Side-chain recognition between a minibinder and a bacterial sensor-like protein

The starting design is a helical minibinder of 64 residues, and it has no well-defined position on its target: the modelling cannot place it with confidence. That target is a transcription regulator and histidine kinase sensor-like protein from Desulfovibrionaceae, of which the sequence below may be a single domain.

Target sequence: MTLKDLVPEEELVRLQQDLHDRFGLNADIMDGEGHRLFGSTWGNDLCRAIRDDDKGFSAICATAGQMFTQLLKEGEPFVEYCDAGMVRVGVPVVVDGEVIGGVGGCGLVPADEEVDEFAIGMMSGLSEDAIAAKAQTVKPADEARLAEIQAFIAERLKQYLP

Starting binder sequence: NNIELTPEGERFMAEYKERLAKVRTRKESRLFFKELLAKLKAQFGPDDPFVDSAGYELFQLSKQ

This is the structural model for those sequences.
């Protein structure tokens, strides 16, 4: 069984868009193998710039994506951080003990912290000035907001779970 | 010429390696490196090659 077998594709696309629009996430819908099902939704200019920078993507986003896929396979909702200091949130979709996909995203910063501009500078080809300017577009999230995101995903998927 | 570590640079690195060993959280790490960069630029000058090399070395140690 695949995630697209369980949930109508238009609902998955709408869920991805709603996560972006409501919470400012770089929202992701993943299959059971950890591949993104749809195109990118960018919640901020910094993450877009890192993604477009080959060094930064490889060191930060690709590494974080591998960890995200591993965490989804544990079968429980999670919160984790990328090396840029931004939050990654995920909710796995589990049917009969099998993780068939996941929903979540990244691109928020903990409300009591800041984006790790130094780390981004060390791991990418982005300038200090570009990083500082683009970091202003990253939205904060406290623990209550992160829990709200996970609950929003779970509620939207609830009707499709056996 | 290749950049050599001066006695002042060696003392700086020894001190900050000791401080880095006490860093425990992501927030402490971010604040440590923000302060480190400011200190390096102030003490050695923003254009001194040691600023980049020291920053890089301490950053690589933090990932261990």
């Amino acid at each position: 069984m695949t995630l697209k077998d369980l949930v109508p594709e238009e609902e998955l696309v709408r869920l991805q868009q709603d996560l972006h629009d409501r919470f400012g996430l770089n929202a992701d819908i993943m299959d059971g193998e950890g591949h993104r099902l749809f195109g990118s939704t960018w919640g901020n200019d910094l993450c877009r710039a890192i993604r477009d920078d080959d060094k930064g993507f490889s060191a930060i986003c690709a590494t974080a994506g591998q960890m995200f896929t591993q965490l989804l396979k544990e079968g429980e909702p999670f919160v984790e951080y990328c090396d840029a200091g931004m939050v990654r949130v995920g909710v796995p979709v589990v049917v009969d003990g099998e993780v068939i996909g996941g929903v979540g995203g990244c691109g928020l910063v903990p409300a009591d912290e800041e984006v790790d501009e130094f780390a981004i500078g060390m791991m990418s080809g982005l300038s200090e000035d570009a990083i500082a300017a683009k970091a202003q577009t990253v939205k904060p999230a406290d623990e209550a907001r992160l829990a709200e995101i996970q609950a929003f995903i779970a509620e939207r998927l609830k009707q499709y779970l056996p | 010429n290749n950049i050599e570590l001066t006695p002042e640079g060696e003392r700086f690195m020894a001190e900050y390696k000791e401080r880095l060993a006490k860093v425990r959280t992501r927030k402490e790490s971010r604040l440590f490196f923000k302060e480190l960069l400011a200190k390096l630029k102030a003490q050695f000058g923003p254009d001194d090659p040691f600023v980049d090399s020291a920053g890089y070395e301490l950053f690589q140690l933090s990932k261990q």

Nothing here is measured in the laboratory, and all structures and binding effects are computed predictions. Every mutation is made in the binder, and each trial is compared with the reference, meaning the best design found up to that point. The starting design is the first reference.

Trial 1 makes p.Arg26His+p.Arg30Ile+p.Phe33Tyr+p.Phe59Tyr, and the modelled interaction gets weaker. Two arginines in the binder's second helix give up their positive charge, while phenylalanines in the second and third helices each gain a hydroxyl. Neither design can be placed reliably, so contacts cannot explain the decline. The starting design remains the reference.

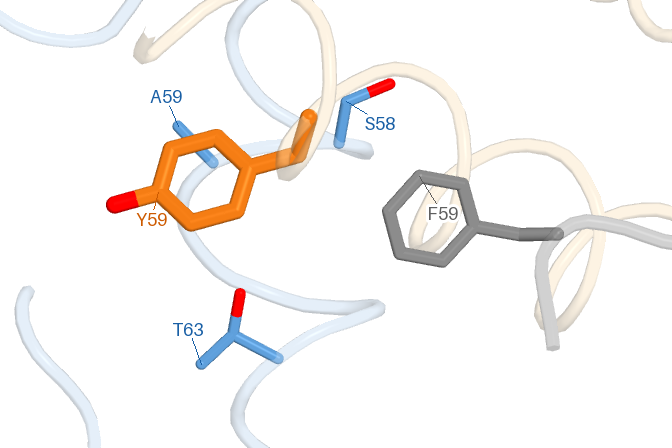
Binder mutation p.Phe59Tyr near target Ser58, Ala59 and Thr63, with the old binder laid onto the new pose and the old side chain in gray, the new one in orange and target residues in blue. Dashes in these pictures mark polar contacts in a single prediction; the discussion ignores those that don't recur across predictions.

Trial 2 tests p.Arg30His alone and gives a weaker modelled interaction. Histidine is shorter than arginine and mostly neutral, so reach or charge may matter here, although the binder's position is too uncertain to identify a partner. The mutation is dropped.

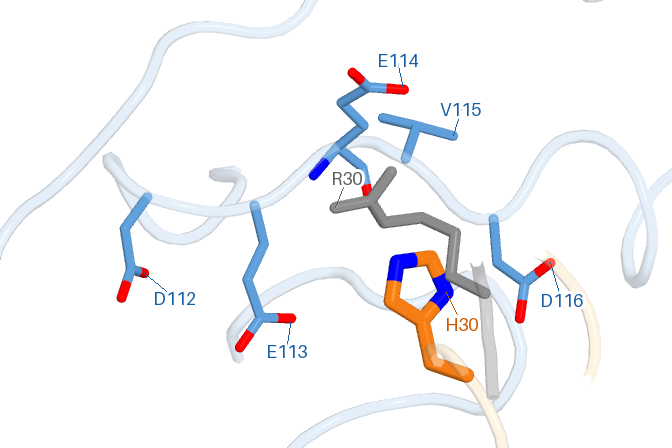
Binder mutation p.Arg30His beside target residues Asp112 to Asp116.

With p.Phe33Tyr+p.Lys34Arg+p.Leu37Ile+p.Lys41Asn in trial 3, the modelled interaction weakens. These positions lie along one side of the second helix. Three substitutions are chemically conservative and the fourth removes a positive charge, but with no dependable binding mode before or after, the cause is unresolved. None is kept.

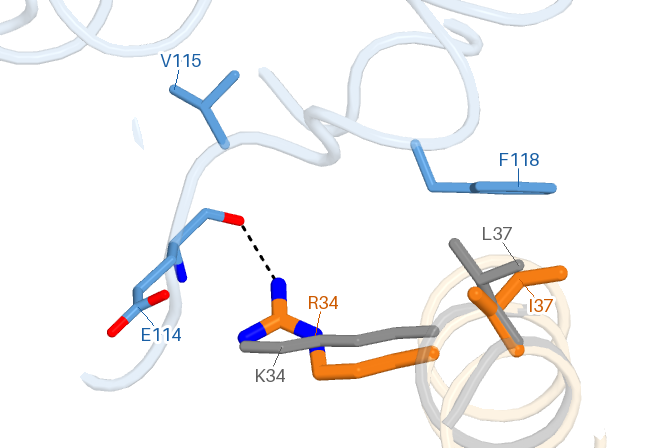
Binder mutations p.Lys34Arg and p.Leu37Ile near target Glu114, Val115 and Phe118, with the old binder laid onto the new pose.

Trial 4 combines p.Arg26Glu+p.Phe33Tyr, and the modelled interaction comes out weaker. The pair reverses a charge and makes an aromatic ring more polar, both in the second helix. Placement stays uncertain and offers no explanation, and the reference is unchanged.

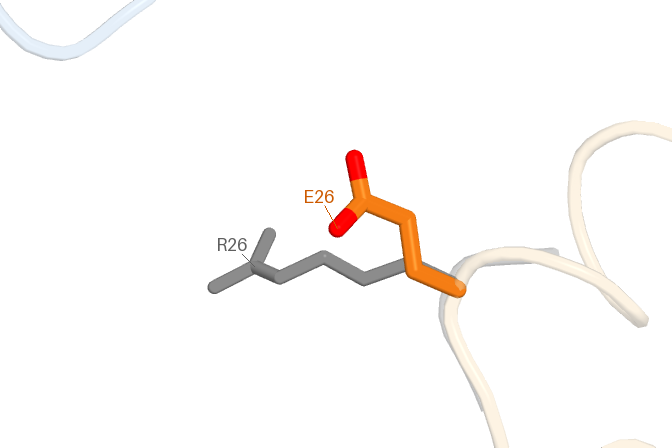
Binder mutation p.Arg26Glu, with the old binder laid onto the new pose and no target residue near enough to draw.

Trial 5 introduces p.Leu61Lys, and the modelled interaction gets much stronger. The binder now takes up a defined position, yet Lys61, in its third helix, makes no lasting contact with the target, so the benefit appears to be indirect. Replacing a hydrophobic side chain with a charged one might favor a particular helix arrangement or discourage a competing way of docking, though the contacts establish neither. This variant becomes the reference.

Its interface can now be described. On a target helix, Phe118, Ala119, Met122 and Met123 form a hydrophobic patch that receives binder Phe59. Binder Phe33 and Leu37 also lean on Phe118, and binder Tyr56 rests on Met122. Around this patch, binder Arg30 forms salt bridges with Glu113 and Glu114 in an acidic target loop, binder Lys34 pairs with Glu114, and binder Lys41 pairs with target Glu128.

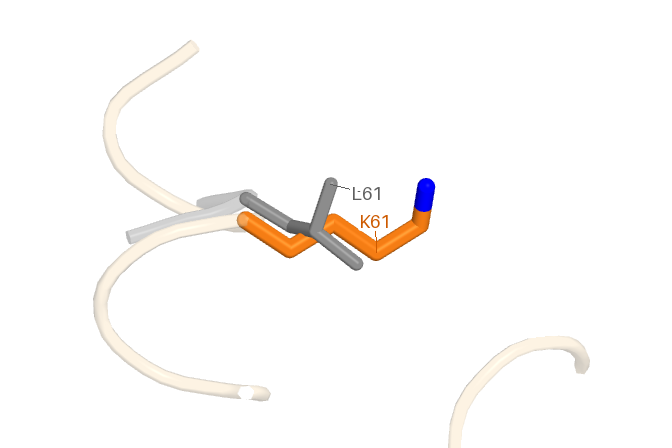
Binder mutation p.Leu61Lys, with no target residue near enough to draw.

In trial 6, p.Arg30Gln+p.Lys34Ala+p.Leu37Tyr+p.Phe59Arg makes the modelled interaction much weaker, and the defined binding mode is lost. The mutations remove the charges with which Arg30 and Lys34 hold the target's acidic loop, enlarge the side chain beside target Phe118, and put a charge where Phe59 meets the hydrophobic patch. Several of these changes could be damaging, and their shares cannot be separated. All are discarded.

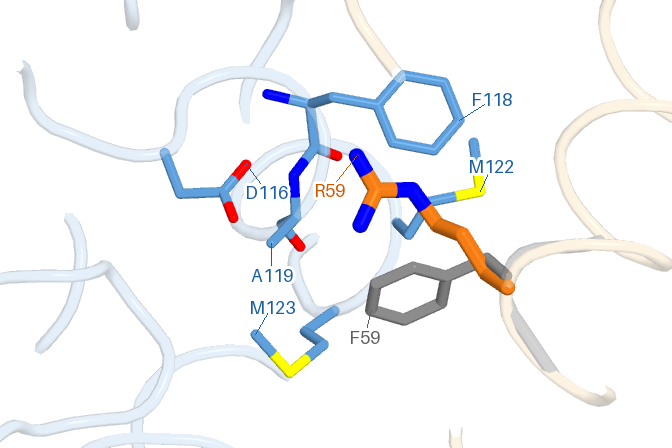
Binder mutation p.Phe59Arg against target Asp116, Phe118, Ala119, Met122 and Met123, with the variant laid onto the reference pose.

Trial 7 makes only p.Phe59Leu, and the modelled interaction becomes far weaker. The phenylalanine spans target Phe118, Ala119, Met122 and Met123, whereas the leucine variant finds no reliable position. Since leucine is also nonpolar, hydrophobicity alone is evidently not enough. The patch probably suits the size and flat shape of a phenyl ring, which can lie against both aromatic and methionine side chains. Phe59 stays.

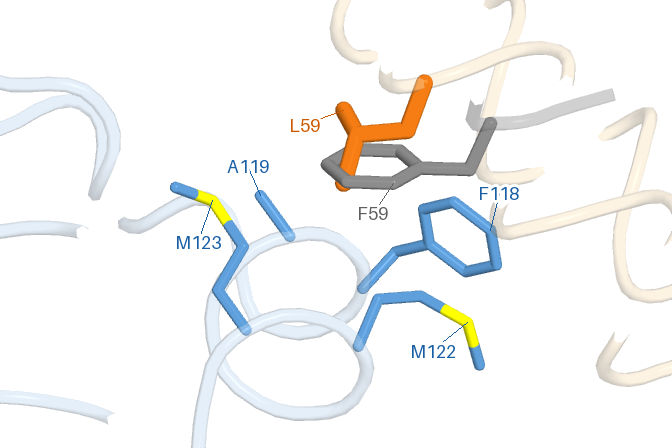
Binder mutation p.Phe59Leu against target Phe118, Ala119, Met122 and Met123.

Trial 8 pairs p.Arg30Tyr+p.Gly55Trp, with a much weaker modelled interaction as the result. Tyr30 keeps the arginine's hydrogen bond to the backbone of target Glu114 but loses the salt bridges, lying against target Tyr81 and Gly85 instead. In the third helix, Gly55 only grazes target Phe118 and Met122, while Trp55 presses against them and Ala119.

The binder shifts as a whole. Its Arg26 moves from target Tyr81 to Met67 and Glu80, its Lys27 moves from Glu113 to Tyr81, and its Phe33 leaves Phe118. The new packing apparently fails to repay what is lost, though either the bulky tryptophan or the missing charge could drive the displacement. Neither mutation is retained.

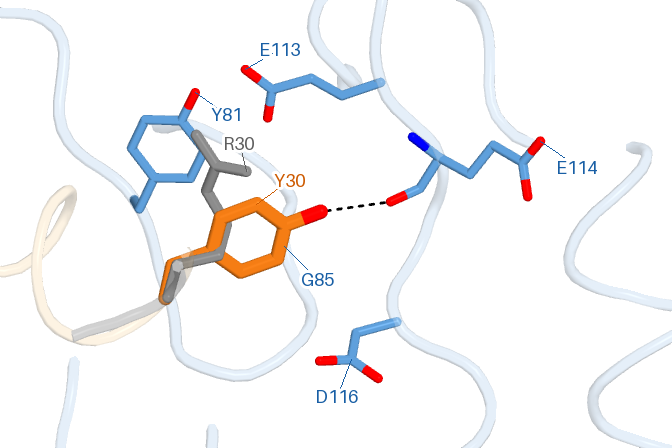
Binder mutation p.Arg30Tyr among target Tyr81, Gly85, Glu113, Glu114 and Asp116, with the old binder laid onto the new pose.

Trial 9 applies p.Phe33Met+p.Leu37Arg+p.Lys41Asp+p.Phe59Trp, and the modelled interaction weakens sharply, leaving no trustworthy placement. Phe33, Leu37 and Phe59 all touch target Phe118 in the reference, and they become, respectively, more flexible, charged and larger. Asp41 also puts a negative charge where lysine pairs with target Glu128. Disturbed packing and repulsion are both plausible causes, and the reference stands.

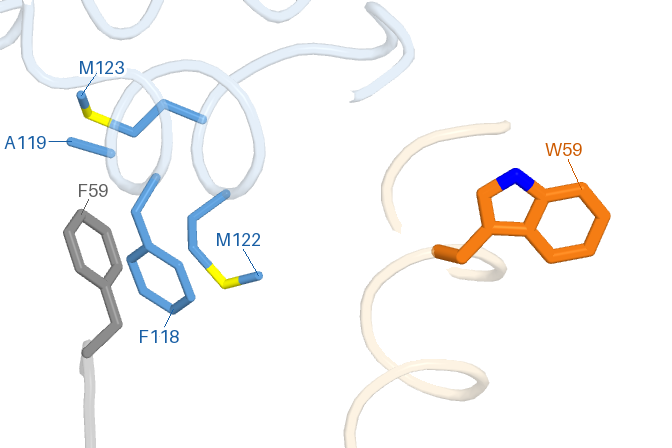
Binder mutation p.Phe59Trp against target Phe118, Ala119, Met122 and Met123, with the variant laid onto the reference pose.

Trial 10 brings in p.Tyr56Met+p.Lys63Arg, and the modelled interaction gets stronger. Both sites are in the third helix. Met56 rests on target Met122 as the tyrosine does, so that contact does not require a ring. Lys63 only brushes Asp83 in a target loop, whereas Arg63 forms a salt bridge with it, perhaps helped by arginine's longer reach and broad guanidinium group. The bridge is an attractive explanation, but the methionine may contribute too. Both mutations enter the reference.

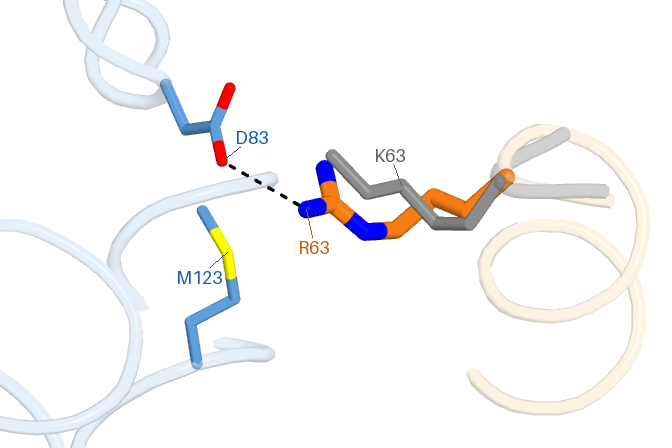
Binder mutation p.Lys63Arg near target Asp83 and Met123.

With p.Ala14Glu+p.Leu37Gln+p.Lys41Arg+p.Ser53Tyr in trial 11, the modelled interaction strengthens. Gln37 takes over leucine's contact with target Phe118, which suggests that this edge of the patch tolerates a polar, uncharged side chain. Arg41 preserves the salt bridge to target Glu128. Position 14 in the first helix and position 53 in the third have no persistent target contact before or after. The partners of the mutated residues are thus unchanged and do not account for the gain. All four mutations are carried forward.

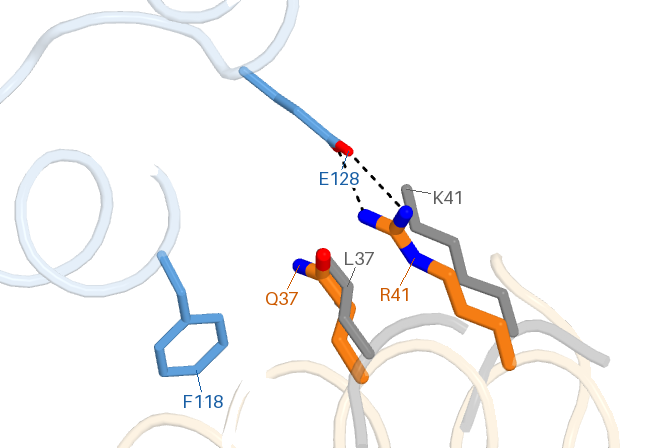
Binder mutations p.Leu37Gln and p.Lys41Arg beside target Phe118 and Glu128.

Trial 12 makes p.Lys27His+p.Phe33Val+p.Phe59Met+p.Arg63Asn, and the modelled interaction is much weaker, with the binder no longer placed confidently. Both phenyl rings that meet target Phe118 are removed, along with the charge that pairs with Asp83 and the lysine that lies against Glu113. The result fits the importance of Phe59 seen in trial 7 without singling it out. The set is rejected.

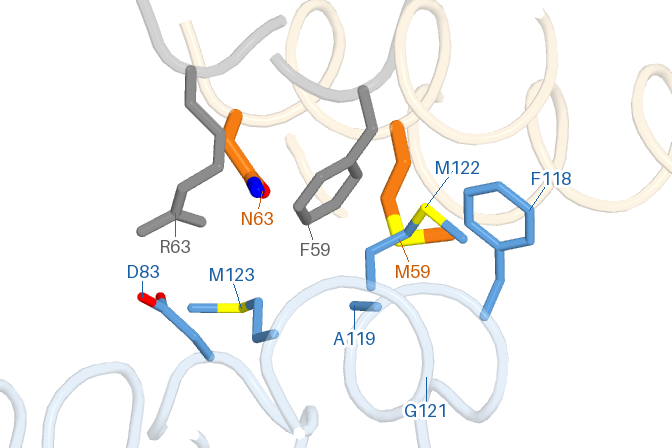
Binder mutations p.Phe59Met and p.Arg63Asn near target Asp83, Phe118, Met122 and Met123, with the variant laid onto the reference pose.

In trial 13, p.Arg30Gly+p.Gln37Gly+p.Phe59Ile+p.Arg63Tyr greatly weakens the modelled interaction, and the binding mode becomes uncertain. The glycines strip away side chains that meet the target's acidic loop and Phe118, and may also loosen the second helix. Isoleucine offers the hydrophobic patch no ring, and tyrosine cannot form a salt bridge with target Asp83. Nothing is kept.

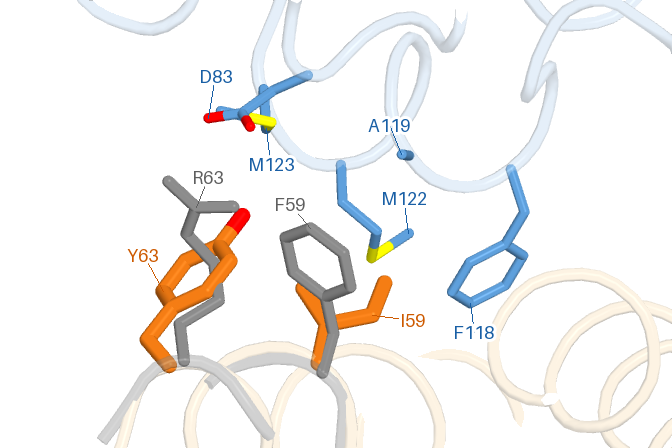
Binder mutations p.Phe59Ile and p.Arg63Tyr near target Asp83, Phe118, Ala119, Met122 and Met123, with the variant laid onto the reference pose.

Trial 14 tests p.Arg26Thr+p.Arg41Trp+p.Phe59Tyr+p.Arg63Asn and yields a far weaker modelled interaction with no settled placement. The three arginines replaced are those that meet target Tyr81, Glu128 and Asp83. Tyr59 keeps an aromatic ring but brings a hydroxyl to a nonpolar site, an effect that cannot be told apart from the loss of so much positive charge. The reference is retained.

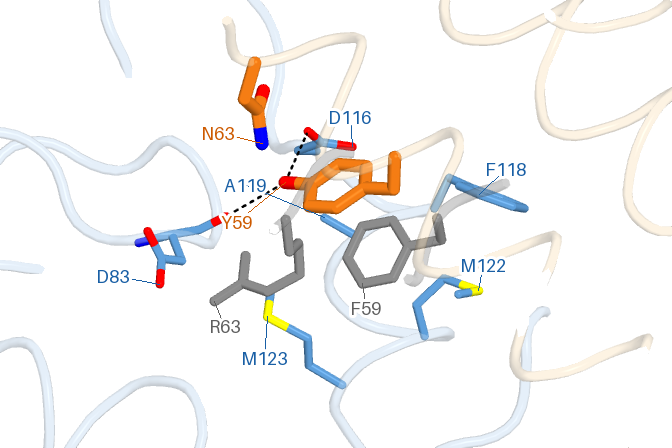
Binder mutations p.Phe59Tyr and p.Arg63Asn near target Asp83, Asp116, Phe118, Ala119, Met122 and Met123.

Trial 15 changes the second helix with p.Lys27His+p.Lys34His+p.Gln37Asn+p.Arg41His, and the modelled interaction gets much weaker. His27 stays against target Glu113 and adds a hydrogen bond to it, while Asn37 stays against Phe118 and gains a hydrogen bond to Glu128. However, His41 scarcely reaches Glu128, His34 loses the lysine's by now marginal contact with Glu114, and the unmutated Arg30 loses its salt bridge to Glu114. Neutral hydrogen bonds seem a poor exchange for charge pairs on this acidic surface. The mutations are not adopted.

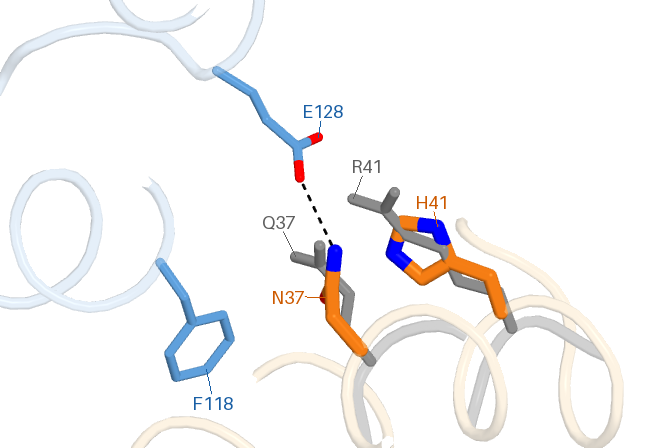
Binder mutations p.Gln37Asn and p.Arg41His beside target Phe118 and Glu128.

For p.Lys27Arg+p.Gln37Phe+p.Met56Arg+p.Arg63Ser in trial 16, the modelled interaction is far weaker and the binder's position is in doubt. Arg27 conserves the charge beside target Glu113, but Phe37 may crowd Phe118, Arg56 brings a charge to the contact with Met122, and Ser63 cannot replace the salt bridge to Asp83. Even with Arg30 and Phe59 intact, then, the predicted interface can fail. The reference stays as it is.

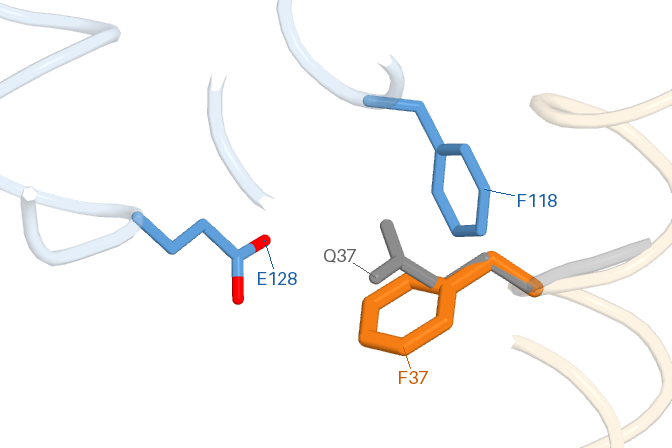
Binder mutation p.Gln37Phe near target Phe118 and Glu128, with the variant laid onto the reference pose.

Trial 17 combines p.Arg26Phe+p.Arg30Glu+p.Phe59Tyr+p.Arg63Leu, and the modelled interaction becomes much weaker, without a dependable binding mode. Glu30 would be expected to repel target Glu113 and Glu114, the arginine's partners. The variant also gives up the charge paired with Asp83 and alters the residues facing Tyr81 and the hydrophobic patch, so repulsion is only one candidate cause. All four mutations are dropped.

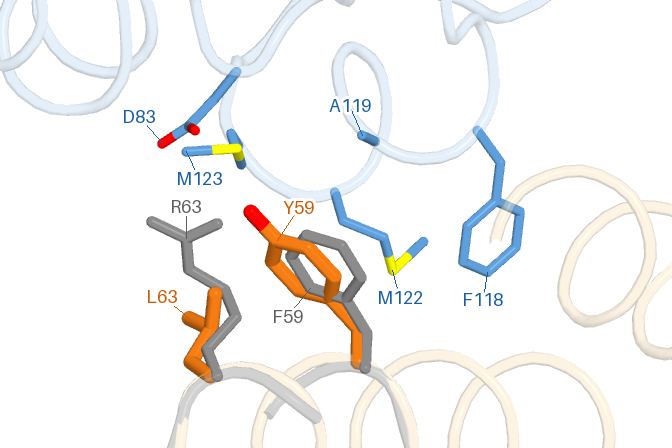
Binder mutations p.Phe59Tyr and p.Arg63Leu near target Asp83, Phe118, Ala119, Met122 and Met123, with the variant laid onto the reference pose.

Trial 18 makes p.Arg30Gln alone, and the modelled interaction gets much weaker. Glutamine still touches target Asp116 but cannot maintain the salt bridges to Glu113 and Glu114. Binder Arg26 now pairs with target Glu113 and binder Lys27 with Asp112, yet these new bridges do not make up the loss. The acidic loop appears to need a positive group at this particular position, and Arg30 is kept.

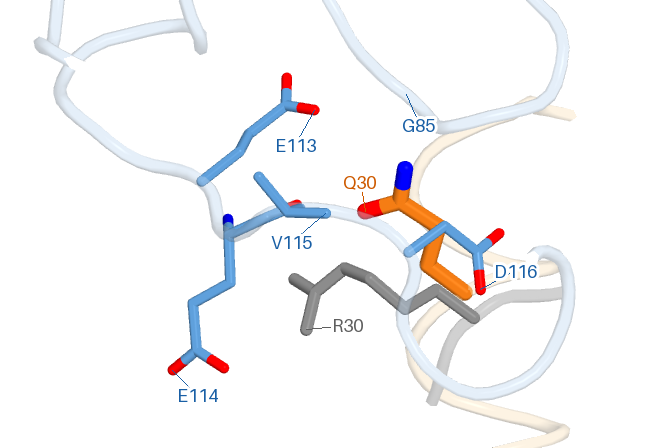
Binder mutation p.Arg30Gln among target Gly85, Glu113, Glu114, Val115 and Asp116.

The best design overall is the reference established in trial 11, which differs from the start by p.Ala14Glu+p.Leu37Gln+p.Lys41Arg+p.Ser53Tyr+p.Tyr56Met+p.Leu61Lys+p.Lys63Arg. Its modelled interaction is much stronger than that of the starting design, and its interface is predicted with confidence.

Final binder sequence: NNIELTPEGERFMEEYKERLAKVRTRKESRLFFKELQAKLRAQFGPDDPFVDYAGMELFQKSRQ

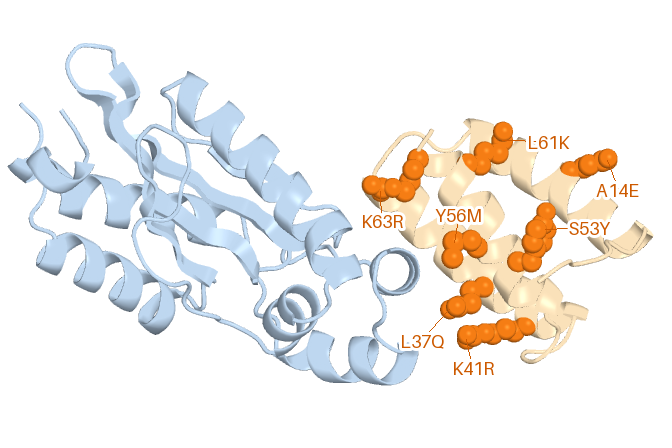
The whole final complex, with the target in pale blue, the binder in pale orange and side chains that differ from the start as orange spheres.

For this target, the predictions favor a hydrophobic center flanked by long, positively charged side chains. At the center they favor phenylalanine at binder position 59, covering target Phe118, Ala119, Met122 and Met123, supported by binder Phe33 and Gln37 against Phe118 and Met56 against Met122. Around it they favor binder Arg30 for target Glu113 and Glu114, Arg41 for Glu128 and Arg63 for Asp83, with binder Arg26 and Lys27 resting on Tyr81 and Glu113. Away from the contact surface, they strongly favor lysine over leucine at position 61.

The evidence is firmest for Arg30, Phe59 and Lys61, each isolated by a single mutation, while the other preferences come from combined changes. The predictions argue against losing the phenyl ring at position 59 or the charge at position 30. More tentatively, they disfavor neutral or acidic residues opposite the target's carboxylates, charges on its hydrophobic patch, and added bulk at binder positions 37 and 55.